A minibinder for a retrotransposon gag domain-containing protein

The surface covered by the binder is largely helical, with leucines, isoleucines and tyrosines set among charged and polar side chains. It belongs to our target, a retrotransposon gag domain-containing protein from Aromia moschata, possibly a single domain of it. Every structure and binding effect here is a model's informed guess, and none has been measured.

Target sequence: MERKLEDTKRQVQREILENIERLGDQLHRQALQILQSIPEEQQNDYNRITEALEIRYGHKYHQVYQSQVKSRQQRTNESLQEYEADIERLIHLAYLQAPKEFLEQIGIQTFIDGLLDTEMQLALRFGRHAKISDALEAALEFKAAKEAL

Starting binder, 73 residues: SSPTEQIRNLLKALQDIAKYIKAKGIKDLEIWLTAGMIVEKLKIAARKNIDGEDVAEELEEIASDIRDLVATL

The two are predicted to dock like this:
Amino acid sequence: MERKLEDTKRQVQREILENIERLGDQLHRQALQILQSIPEEQQNDYNRITEALEIRYGHKYHQVYQSQVKSRQQRTNESLQEYEADIERLIHLAYLQAPKEFLEQIGIQTFIDGLLDTEMQLALRFGRHAKISDALEAALEFKAAKEAL
Amino acid sequence: SSPTEQIRNLLKALQDIAKYIKAKGIKDLEIWLTAGMIVEKLKIAARKNIDGEDVAEELEEIASDIRDLVATL
């Protein structure tokens, strides 16, 4: 009885979280579609969009995504691939107009800094990574090598 | 109501807002990014709630953000 009730509570909480994630993905895709529909000569005005959000919501937009990027850590039940994918989402939302090279550098740093496995973290800091996908591949190779021991 | 039920109710409100924005054909990027920001805050609160953390202040702020967003629509 008590275990069955607790399992139901966790199921409900997970289902709610999954629905929140689905809505967030829907809203993100819609925003990107709108952004991509803006003519290239008007795309230099994206700083004005972020300024308007700052004025209306007092830095709330930047605080949500940029602080998440800075503090993101891999969760105990989160795969390396899920963790990496969320970092890519967060950096694109946090830095709407940033060059790809900047996003890759921030993404690599965020990915490595938040790894649960501190031995993996140390190993990857000494590696050279051009893209966050290179860091993910190195992490997966490290995990496979460690599990073989 | 419990924090889990409060989160469910806020999610339902955000789902309805997203349906409204889409149905009206709104292309205002600020509105879509604001809705996404509020959903991200709710996601963070939902994870804290699963971990047993107190989320009362976060949920109050999210409710206020929803009211502010609706007022612009």
């Amino acid at each position: 009885m008590e275990r069955k009730l607790e399992d139901t509570k966790r199921q409900v909480q997970r289902e709610i979280l999954e629905n929140i994630e689905r809505l967030g993905d829907q809203l993100h895709r819609q925003a990107l579609q709108i952004l991509q529909s803006i003519p290239e000569e008007q795309q230099n005005d994206y700083n004005r969009i972020t300024e308007a959000l700052e004025i209306r919501y007092g830095h709330k937009y930047h605080q949500v995504y940029q602080s998440q990027v800075k503090s993101r850590q891999q969760r105990t039940n989160e795969s390396l691939q899920e963790y990496e994918a969320d970092i890519e989402r967060l950096i694109h939302l946090a830095y709407l107009q940033a060059p790809k090279e900047f996003l890759e550098q921030i993404g690599i740093q965020t990915f490595i800094d938040g790894l649960l496995d501190t031995e993996m973290q140390l190993a990857l800091r000494f590696g050279r990574h051009a893209k966050i996908s290179d860091a993910l591949e190195a992490a997966l190779e490290f995990k496979a090598a460690k599990e073989a021991l | 109501s419990s924090p889990t039920e409060q989160i469910r109710n806020l999610l339902k409100a955000l789902q309805d807002i997203a349906k409204y924005i889409k149905a009206k054909g709104i292309k205002d990027l600020e509105i879509w990014l604001t809705a996404g920001m509020i959903v991200e805050k709710l996601k963070i609160a939902a994870r804290k709630n699963i971990d047993g953390e107190d989320v009362a202040e976060e949920l109050e702020e999210i409710a206020s953000d929803i009211r502010d967003l609706v007022a612009t629509l």

The binder's second helix makes most of the contacts, with help from the first and a salt bridge from the third. Each step makes several substitutions in the binder and is compared with the parent, the best design up to that point.

What should we expect from L14F, A18Y, L42A and I50Y? Prediction: binding is likely impaired relative to the parent. In the binder's first helix, Phe14 and Tyr18 turn glancing contacts around the target's Leu23 into fuller ones. In the second, Tyr50 trades the target's Leu17 for Arg10, and Ala42 nearly lets go of the target's Ile20. Those hydrophobic losses may outweigh the aromatic gains. We keep the starting design.

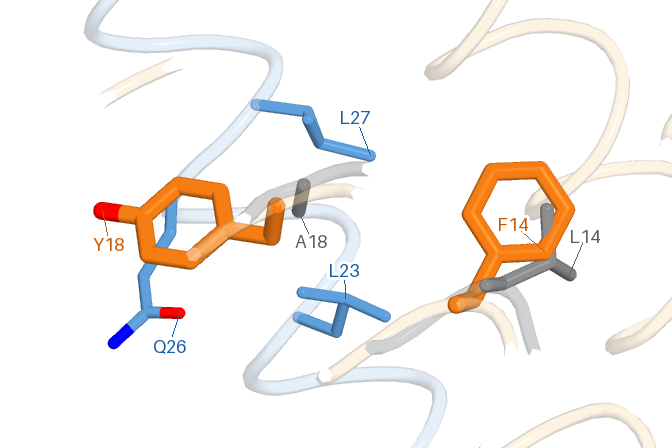
A18Y and L14F beside the target's Leu23, Gln26 and Leu27, with old side chains gray, new ones orange and target residues blue. Here and below, any dashes link polar atoms that lie close in one sampled model; a bond that most other predictions lack is treated as absent in the text.

Do A18K, L29I, K43R and N49L give the target a stronger partner? Prediction: yes, a stronger one. Binder Lys18 lies along the target's Leu23 and Leu27 and hydrogen-bonds to Gln26, where alanine hardly reached. Binder Ile29 adds the target's Leu35, while position 49 stays marginal. Arg43, in the second helix, keeps lysine's contact with the target's Ile20 and gains salt bridges to Glu21 and Asp86. Arginine's broad charged group plausibly suits this acidic pair, though the credit is shared. All four substitutions carry forward.

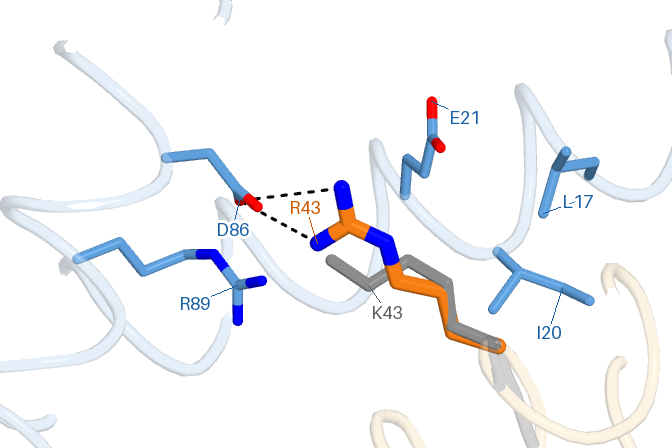
K43R with the target's Ile20, Glu21, Asp86 and Arg89.

Do R8K, E30V and R47W hurt binding? Prediction: no, they help. Binder position 8 rests on the target's Ile16 either way. Val30 extends glutamate's contact with the target's Ala52 to Arg56 and Tyr57. Trp47, late in the second helix, gives up arginine's salt bridge to the target's Glu21, but covers Leu17 and lies against Arg75 without a competing positive charge, which may be a good exchange. This becomes the parent.

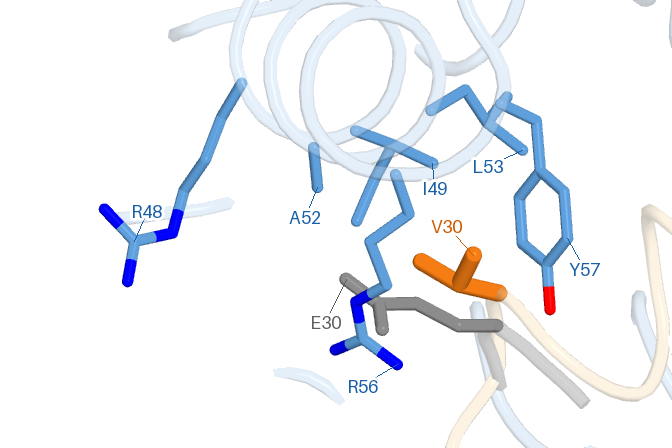
E30V among the target's Ala52, Leu53, Arg56 and Tyr57.

Briefly, what do L11Q, K18P, L42F and R43F do to binding? Prediction: they impair it severely, and the model cannot place the binder reliably. In the parent, binder residues Leu11, Leu42 and Arg43 all meet the target's Ile20. Phenylalanine cannot replace arginine's salt bridges, and proline at 18 removes the hydrogen bond to the target's Gln26 and may distort the first helix. Any of these could contribute, and the parent stays.

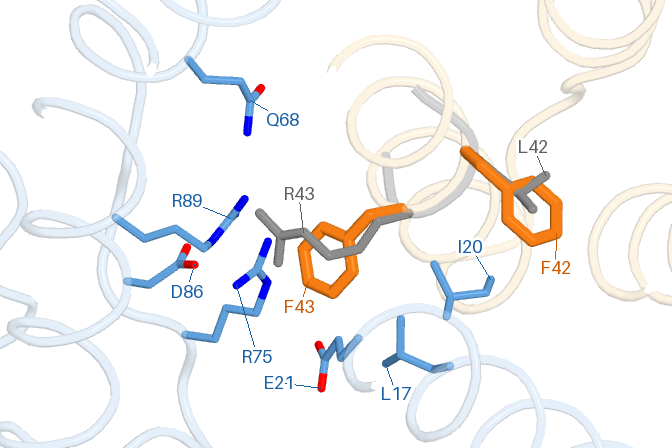
R43F and L42F, laid onto the parent's pose, near the target's Ile20, Glu21 and Asp86.

How are L33M, R43E and I44T expected to compare with the parent? Prediction: binding is likely much weaker. Binder Glu43 loses the bridges to the target's Glu21 and Asp86 and sets a negative charge beside Glu21, a plausible source of repulsion. Along the same helix, Met33 loses leucine's contact with the target's Ala31, and the shorter Thr44 only grazes the target's Gln68. None is kept.

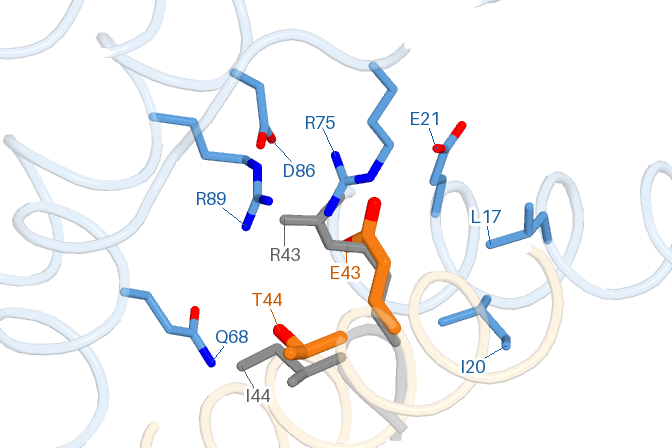
R43E and I44T near the target's Glu21, Gln68 and Asp86.

Would I50Q and D68N make a stronger partner for the target? Prediction: yes, they would. Binder Ile50 lay against the target's Gln13, whereas Gln50 hydrogen-bonds to Arg75 in a target loop. Nearby, binder Asp51 gains a salt bridge to that same arginine, and Trp47 reaches the target's Arg72. A polar end to the second helix seems to suit this basic loop. Position 68, in the third helix, has no lasting target contact before or after. Both substitutions enter the parent.

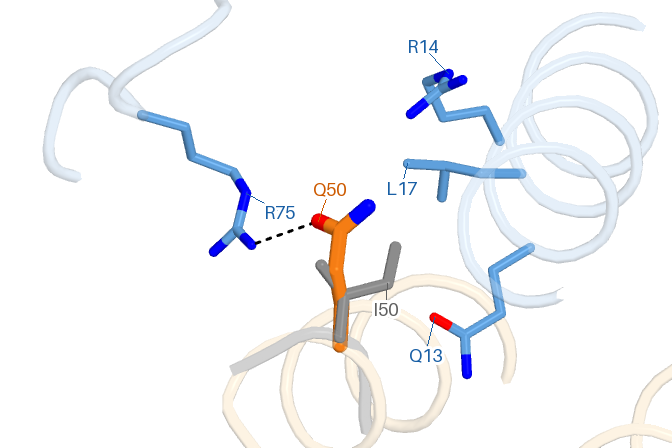
I50Q with the target's Gln13, Leu17 and Arg75.

Before we order Q15Y and M37R, do they harm binding? Prediction: yes, it suffers greatly. Binder Tyr15 keeps the contact with the target's Leu23 and adds a hydrogen bond to the backbone of Asn19. But Met37, midway along the second helix, nestled against the target's Lys60, Tyr61 and Val64, and Arg37 finds no stable partner. The binder shifts, and its backbone hydrogen bonds to the target's Tyr65 disappear. A positive charge probably fits this largely nonpolar site poorly. The parent stands.

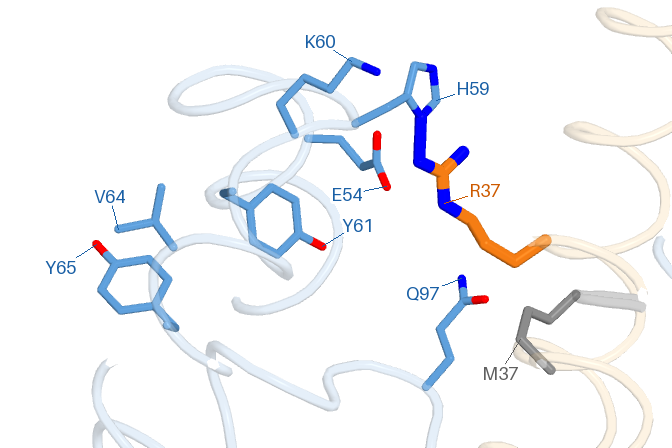
M37R with the target's Lys60, Tyr61, Val64 and Tyr65.

In short, what about K27W, K41M and I44Q? Prediction: no appreciable effect on binding. Trp27, in a binder loop, leans more fully on the target's Ile34. Met41 still touches the target's Val64 and removes a like charge beside Lys60. Gln44 keeps the contact with the target's Gln68, but binder Glu40 loses its hydrogen bond there. Gains and losses may cancel, and the parent is retained.

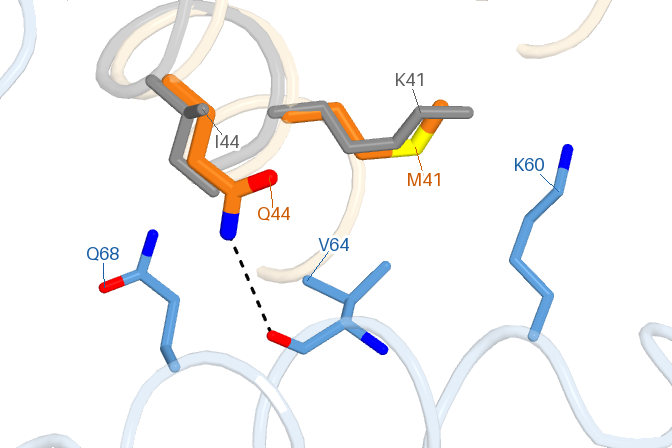
K41M and I44Q beside the target's Lys60, Val64 and Gln68.

What outcome is expected for R43K with W47R? Prediction: binding is likely weaker than the parent's. Binder Lys43 lacks arginine's bridges to the target's Glu21 and Asp86. Arg47 picks up Glu21 but puts a positive charge next to the target's Arg75, which loses its bonds to binder Gln50 and Asp51. The new salt bridge apparently does not repay these losses, so we keep neither substitution.

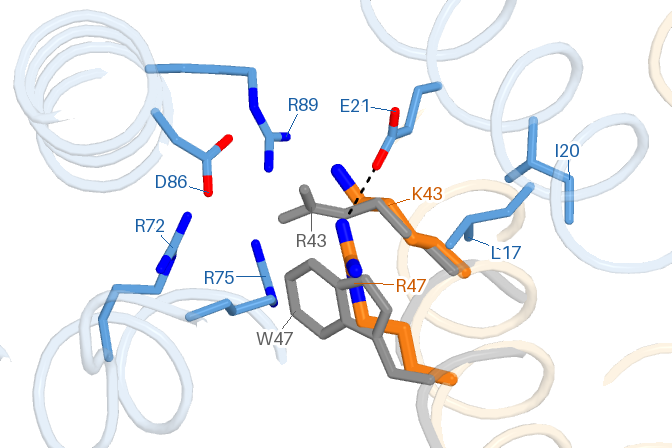
R43K and W47R near the target's Glu21, Arg72, Arg75 and Asp86.

Can I7T and L42Q offer the target a stronger partner? Prediction: no, a far weaker one, with no dependable bound arrangement. In the parent, binder Ile7 brushes the target's Ile16 and Ile20, and Leu42 sits against Ile20. Both replacements are polar, so they may spoil this hydrophobic patch or the packing between the binder's own helices. The parent is unchanged.

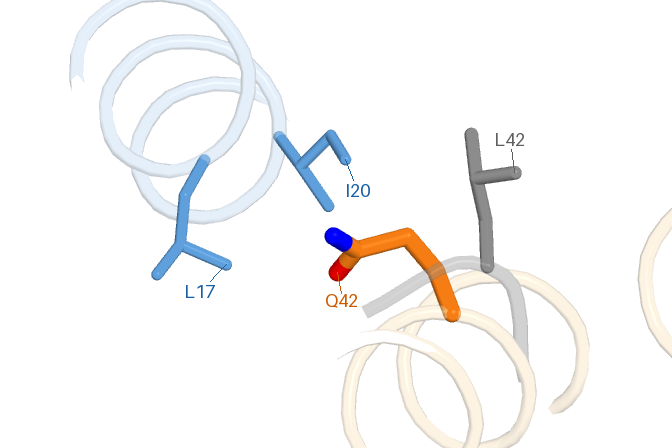
L42Q, laid onto the parent's pose, near the target's Leu17 and Ile20.

Is there a binding cost to L42A and R43E? Prediction: yes, a large one, and the model settles on no convincing complex. Alanine shortens the binder side chain that met the target's Ile20, and glutamate reverses the charge that paired with the target's Glu21 and Asp86. Each substitution has appeared in another weakened variant, but neither has been tested alone. We set both aside.

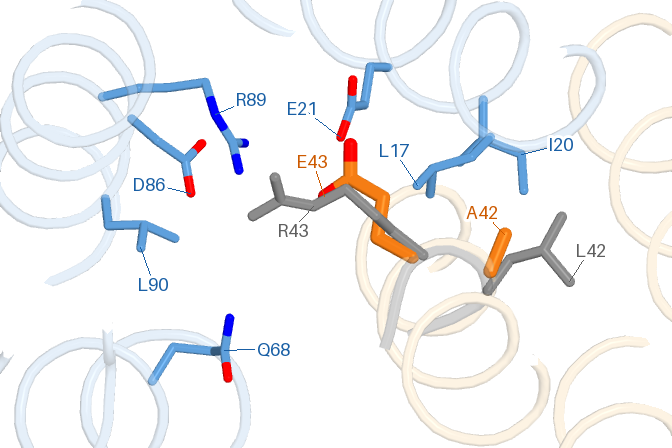
R43E and L42A, laid onto the parent's pose, near the target's Ile20, Glu21 and Asp86.

Briefly, how do L33P, T34G and D65N affect binding? Prediction: they impair it sharply, leaving the binder's position uncertain. Binder Leu33 sat among the target's Ala31, Leu53, Tyr61 and Leu96, with Thr34 against Tyr57. Proline followed by glycine would remove much of that contact and probably destabilize the second helix. Neutralizing binder Asp65 also forfeits the third helix's salt bridge to the target's Lys60. The parent remains.

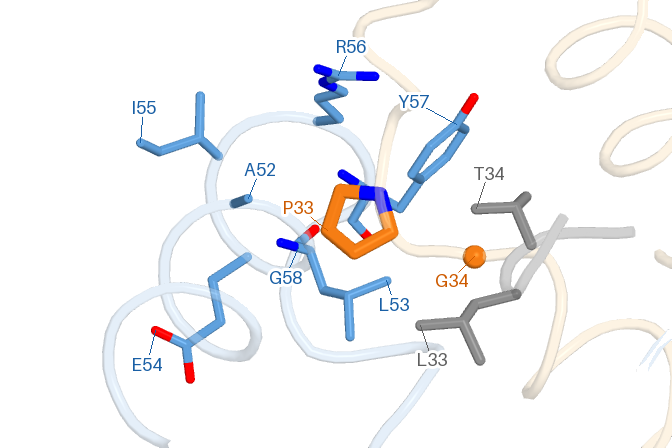
L33P and T34G, laid onto the parent's pose, near the target's Leu53 and Tyr57.

Where should K8R and W47R leave us relative to the parent? Prediction: with binding likely much impaired. Binder position 8 still meets the target's Ile16. Arg47 again bridges to the target's Glu21 and crowds Arg75, and again binder Gln50 and Asp51 lose their hold on Arg75. The repetition points toward position 47, although the contacts do not explain why this drop is larger than with R43K and W47R. Nothing carries forward.

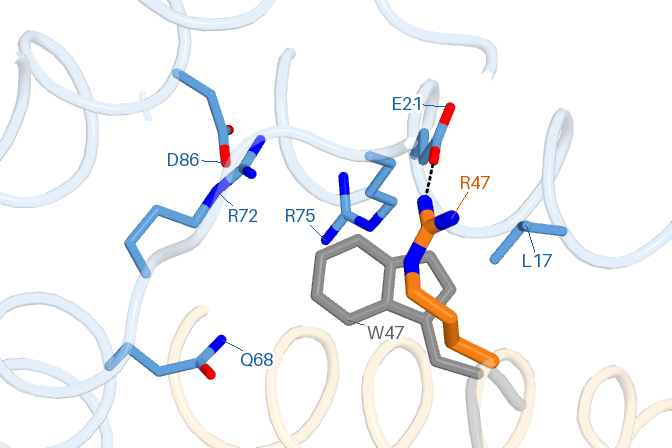
W47R among the target's Leu17, Glu21, Arg72 and Arg75.

Does the target get a stronger partner from I7V and K41Y? Prediction: no, a much weaker one. Binder Val7, like isoleucine, only skims the target's Ile16 and Ile20. Tyr41 escapes the like charge of the target's Lys60 but leaves Val64 for Tyr57. The backbone of binder Gly36 loses its hydrogen bond to the target's Tyr65, and Val30 loses the target's Ala52. Perhaps the ring disturbs the seating of the second helix. We stay with the parent.

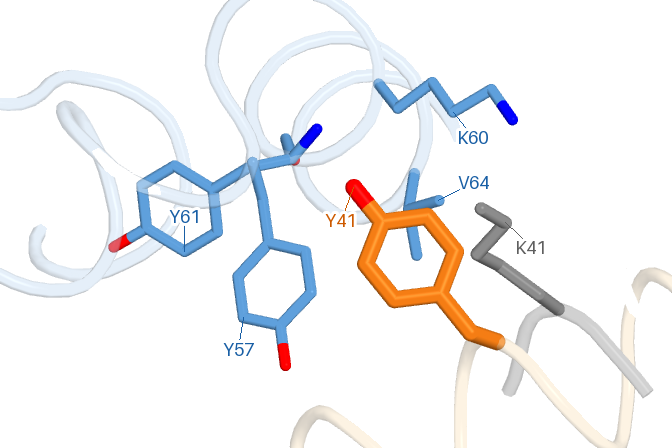
K41Y with the target's Tyr57, Lys60 and Val64.

Would ordering T4W, A35V, G36Y and A46V cost us binding? Prediction: yes, a great deal. Binder Trp4 and Val46 firm up faint contacts with the target's Ile16 and Leu17, respectively, and Val35 stays on the target's Leu27. Tyr36 reaches the target's Gly24, Leu27, His28 and Leu93 and hydrogen-bonds to Arg89. Yet the backbone bonds from binder positions 36 and 37 to the target's Tyr65 vanish. Glycine may allow a close approach that added bulk prevents. These are not kept.

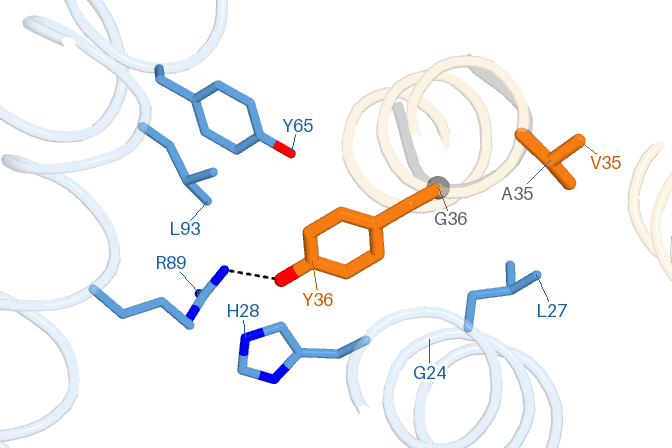
G36Y and A35V near the target's Leu27, His28, Tyr65 and Arg89.

What do A35F, M37I, W47G and L49S mean for binding? Prediction: major impairment, with no trustworthy placement on the target. Binder Phe35 may be too large where alanine met the target's Leu27, and branched Ile37 may not follow methionine's path along the target's Tyr61 and Val64. Gly47 strips away the ring covering the target's Leu17, Arg72 and Arg75, while position 49 had little contact to lose. We cannot divide the blame, and the parent holds.

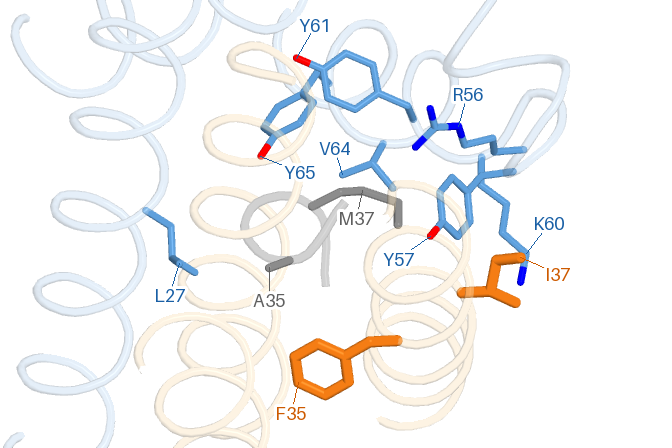
M37I and A35F, laid onto the parent's pose, near the target's Leu27, Tyr61 and Val64.

What is the expected result of V30M, E40L and D51Y? Prediction: binding is likely far below the parent's, and the binder moves. Binder Glu40 had a salt bridge to the target's Arg89 and a hydrogen bond to Gln68, while Leu40 can make neither and lands on the target's Tyr57. Met30 moves to the target's Ile49, and Tyr51 abandons the target's Arg75 for Arg89 and His92. The two acids may have helped hold the helix in register. The parent is kept.

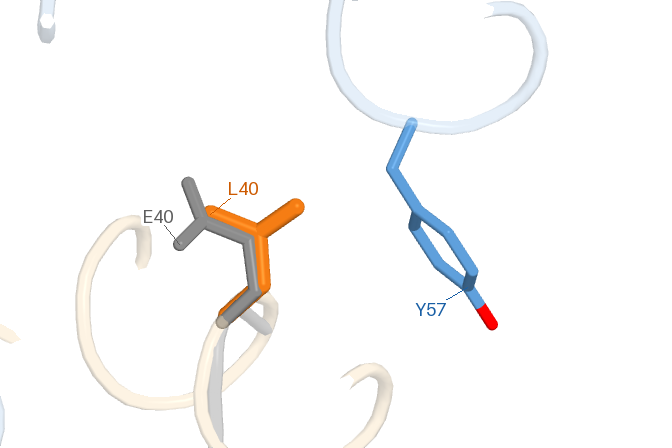
E40L beside the target's Tyr57, with the old binder laid onto the new pose.

Do I29H and E40D yield a stronger partner? Prediction: no, a far weaker one. Binder His29 keeps the target's Ile34 and Leu35 and adds Ala31, though it brings a polar ring to a hydrophobic patch. Asp40 keeps glutamate's charge, yet loses the bridge to the target's Arg89 and hydrogen-bonds to His28 instead, suggesting that reach matters too. Binder Asp28 and Val30 also lose the target's Arg56. Neither substitution is adopted.

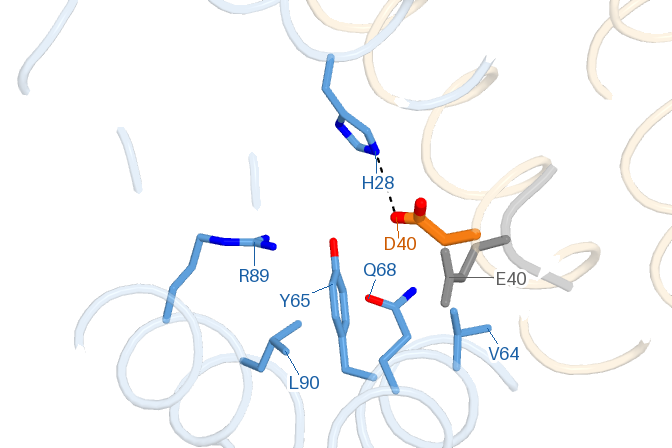
E40D near the target's His28, Gln68 and Arg89.

The best design overall is therefore the parent formed by I50Q and D68N, which also carries R8K, A18K, L29I, E30V, K43R, R47W and N49L. It is predicted to bind far better than the start, with a confidently modelled interface.

Final binder: SSPTEQIKNLLKALQDIKKYIKAKGIKDIVIWLTAGMIVEKLRIAAWKLQDGEDVAEELEEIASDIRNLVATL

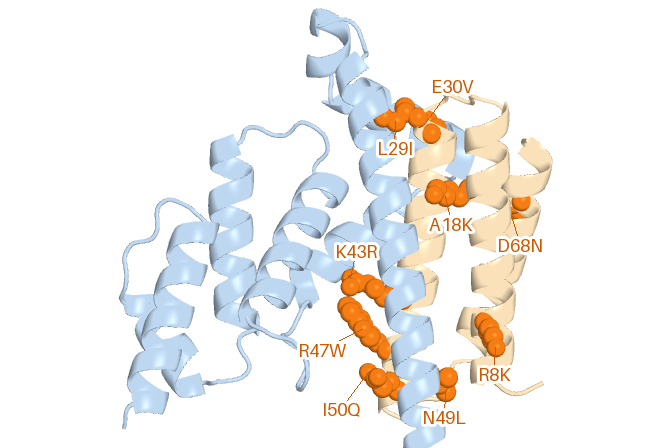
The final complex, target pale blue and binder pale orange, with side chains that differ from the start shown as orange spheres.

So what does this target want? Remembering that no substitution was tested alone, the predictions favor an intact second helix with a largely nonpolar face. That means binder Ile29, Val30, Trp32 and Leu33 against the target's Ile34, Leu53, Tyr57 and their neighbors, and Met37 against its Tyr61 and Val64. Binder Leu11, Val39 and Leu42 cover the target's Ile20, while small Ala35 and Gly36 appear to let the backbone approach the target's Tyr65.

Around that face, the predictions favor matched polar partners: binder Lys18 for the target's Gln26, Glu40 for its Gln68 and Arg89, and Arg43 for its Glu21 and Asp86. At the target's Arg75 loop, they favor neutral, aromatic Trp47 together with Gln50 and Asp51. They argue against proline in the helices, bulk at binder positions 35 and 36, arginine at 37 or 47, an acid at 43, a small or polar residue at 42, and a shortened or uncharged residue at 40.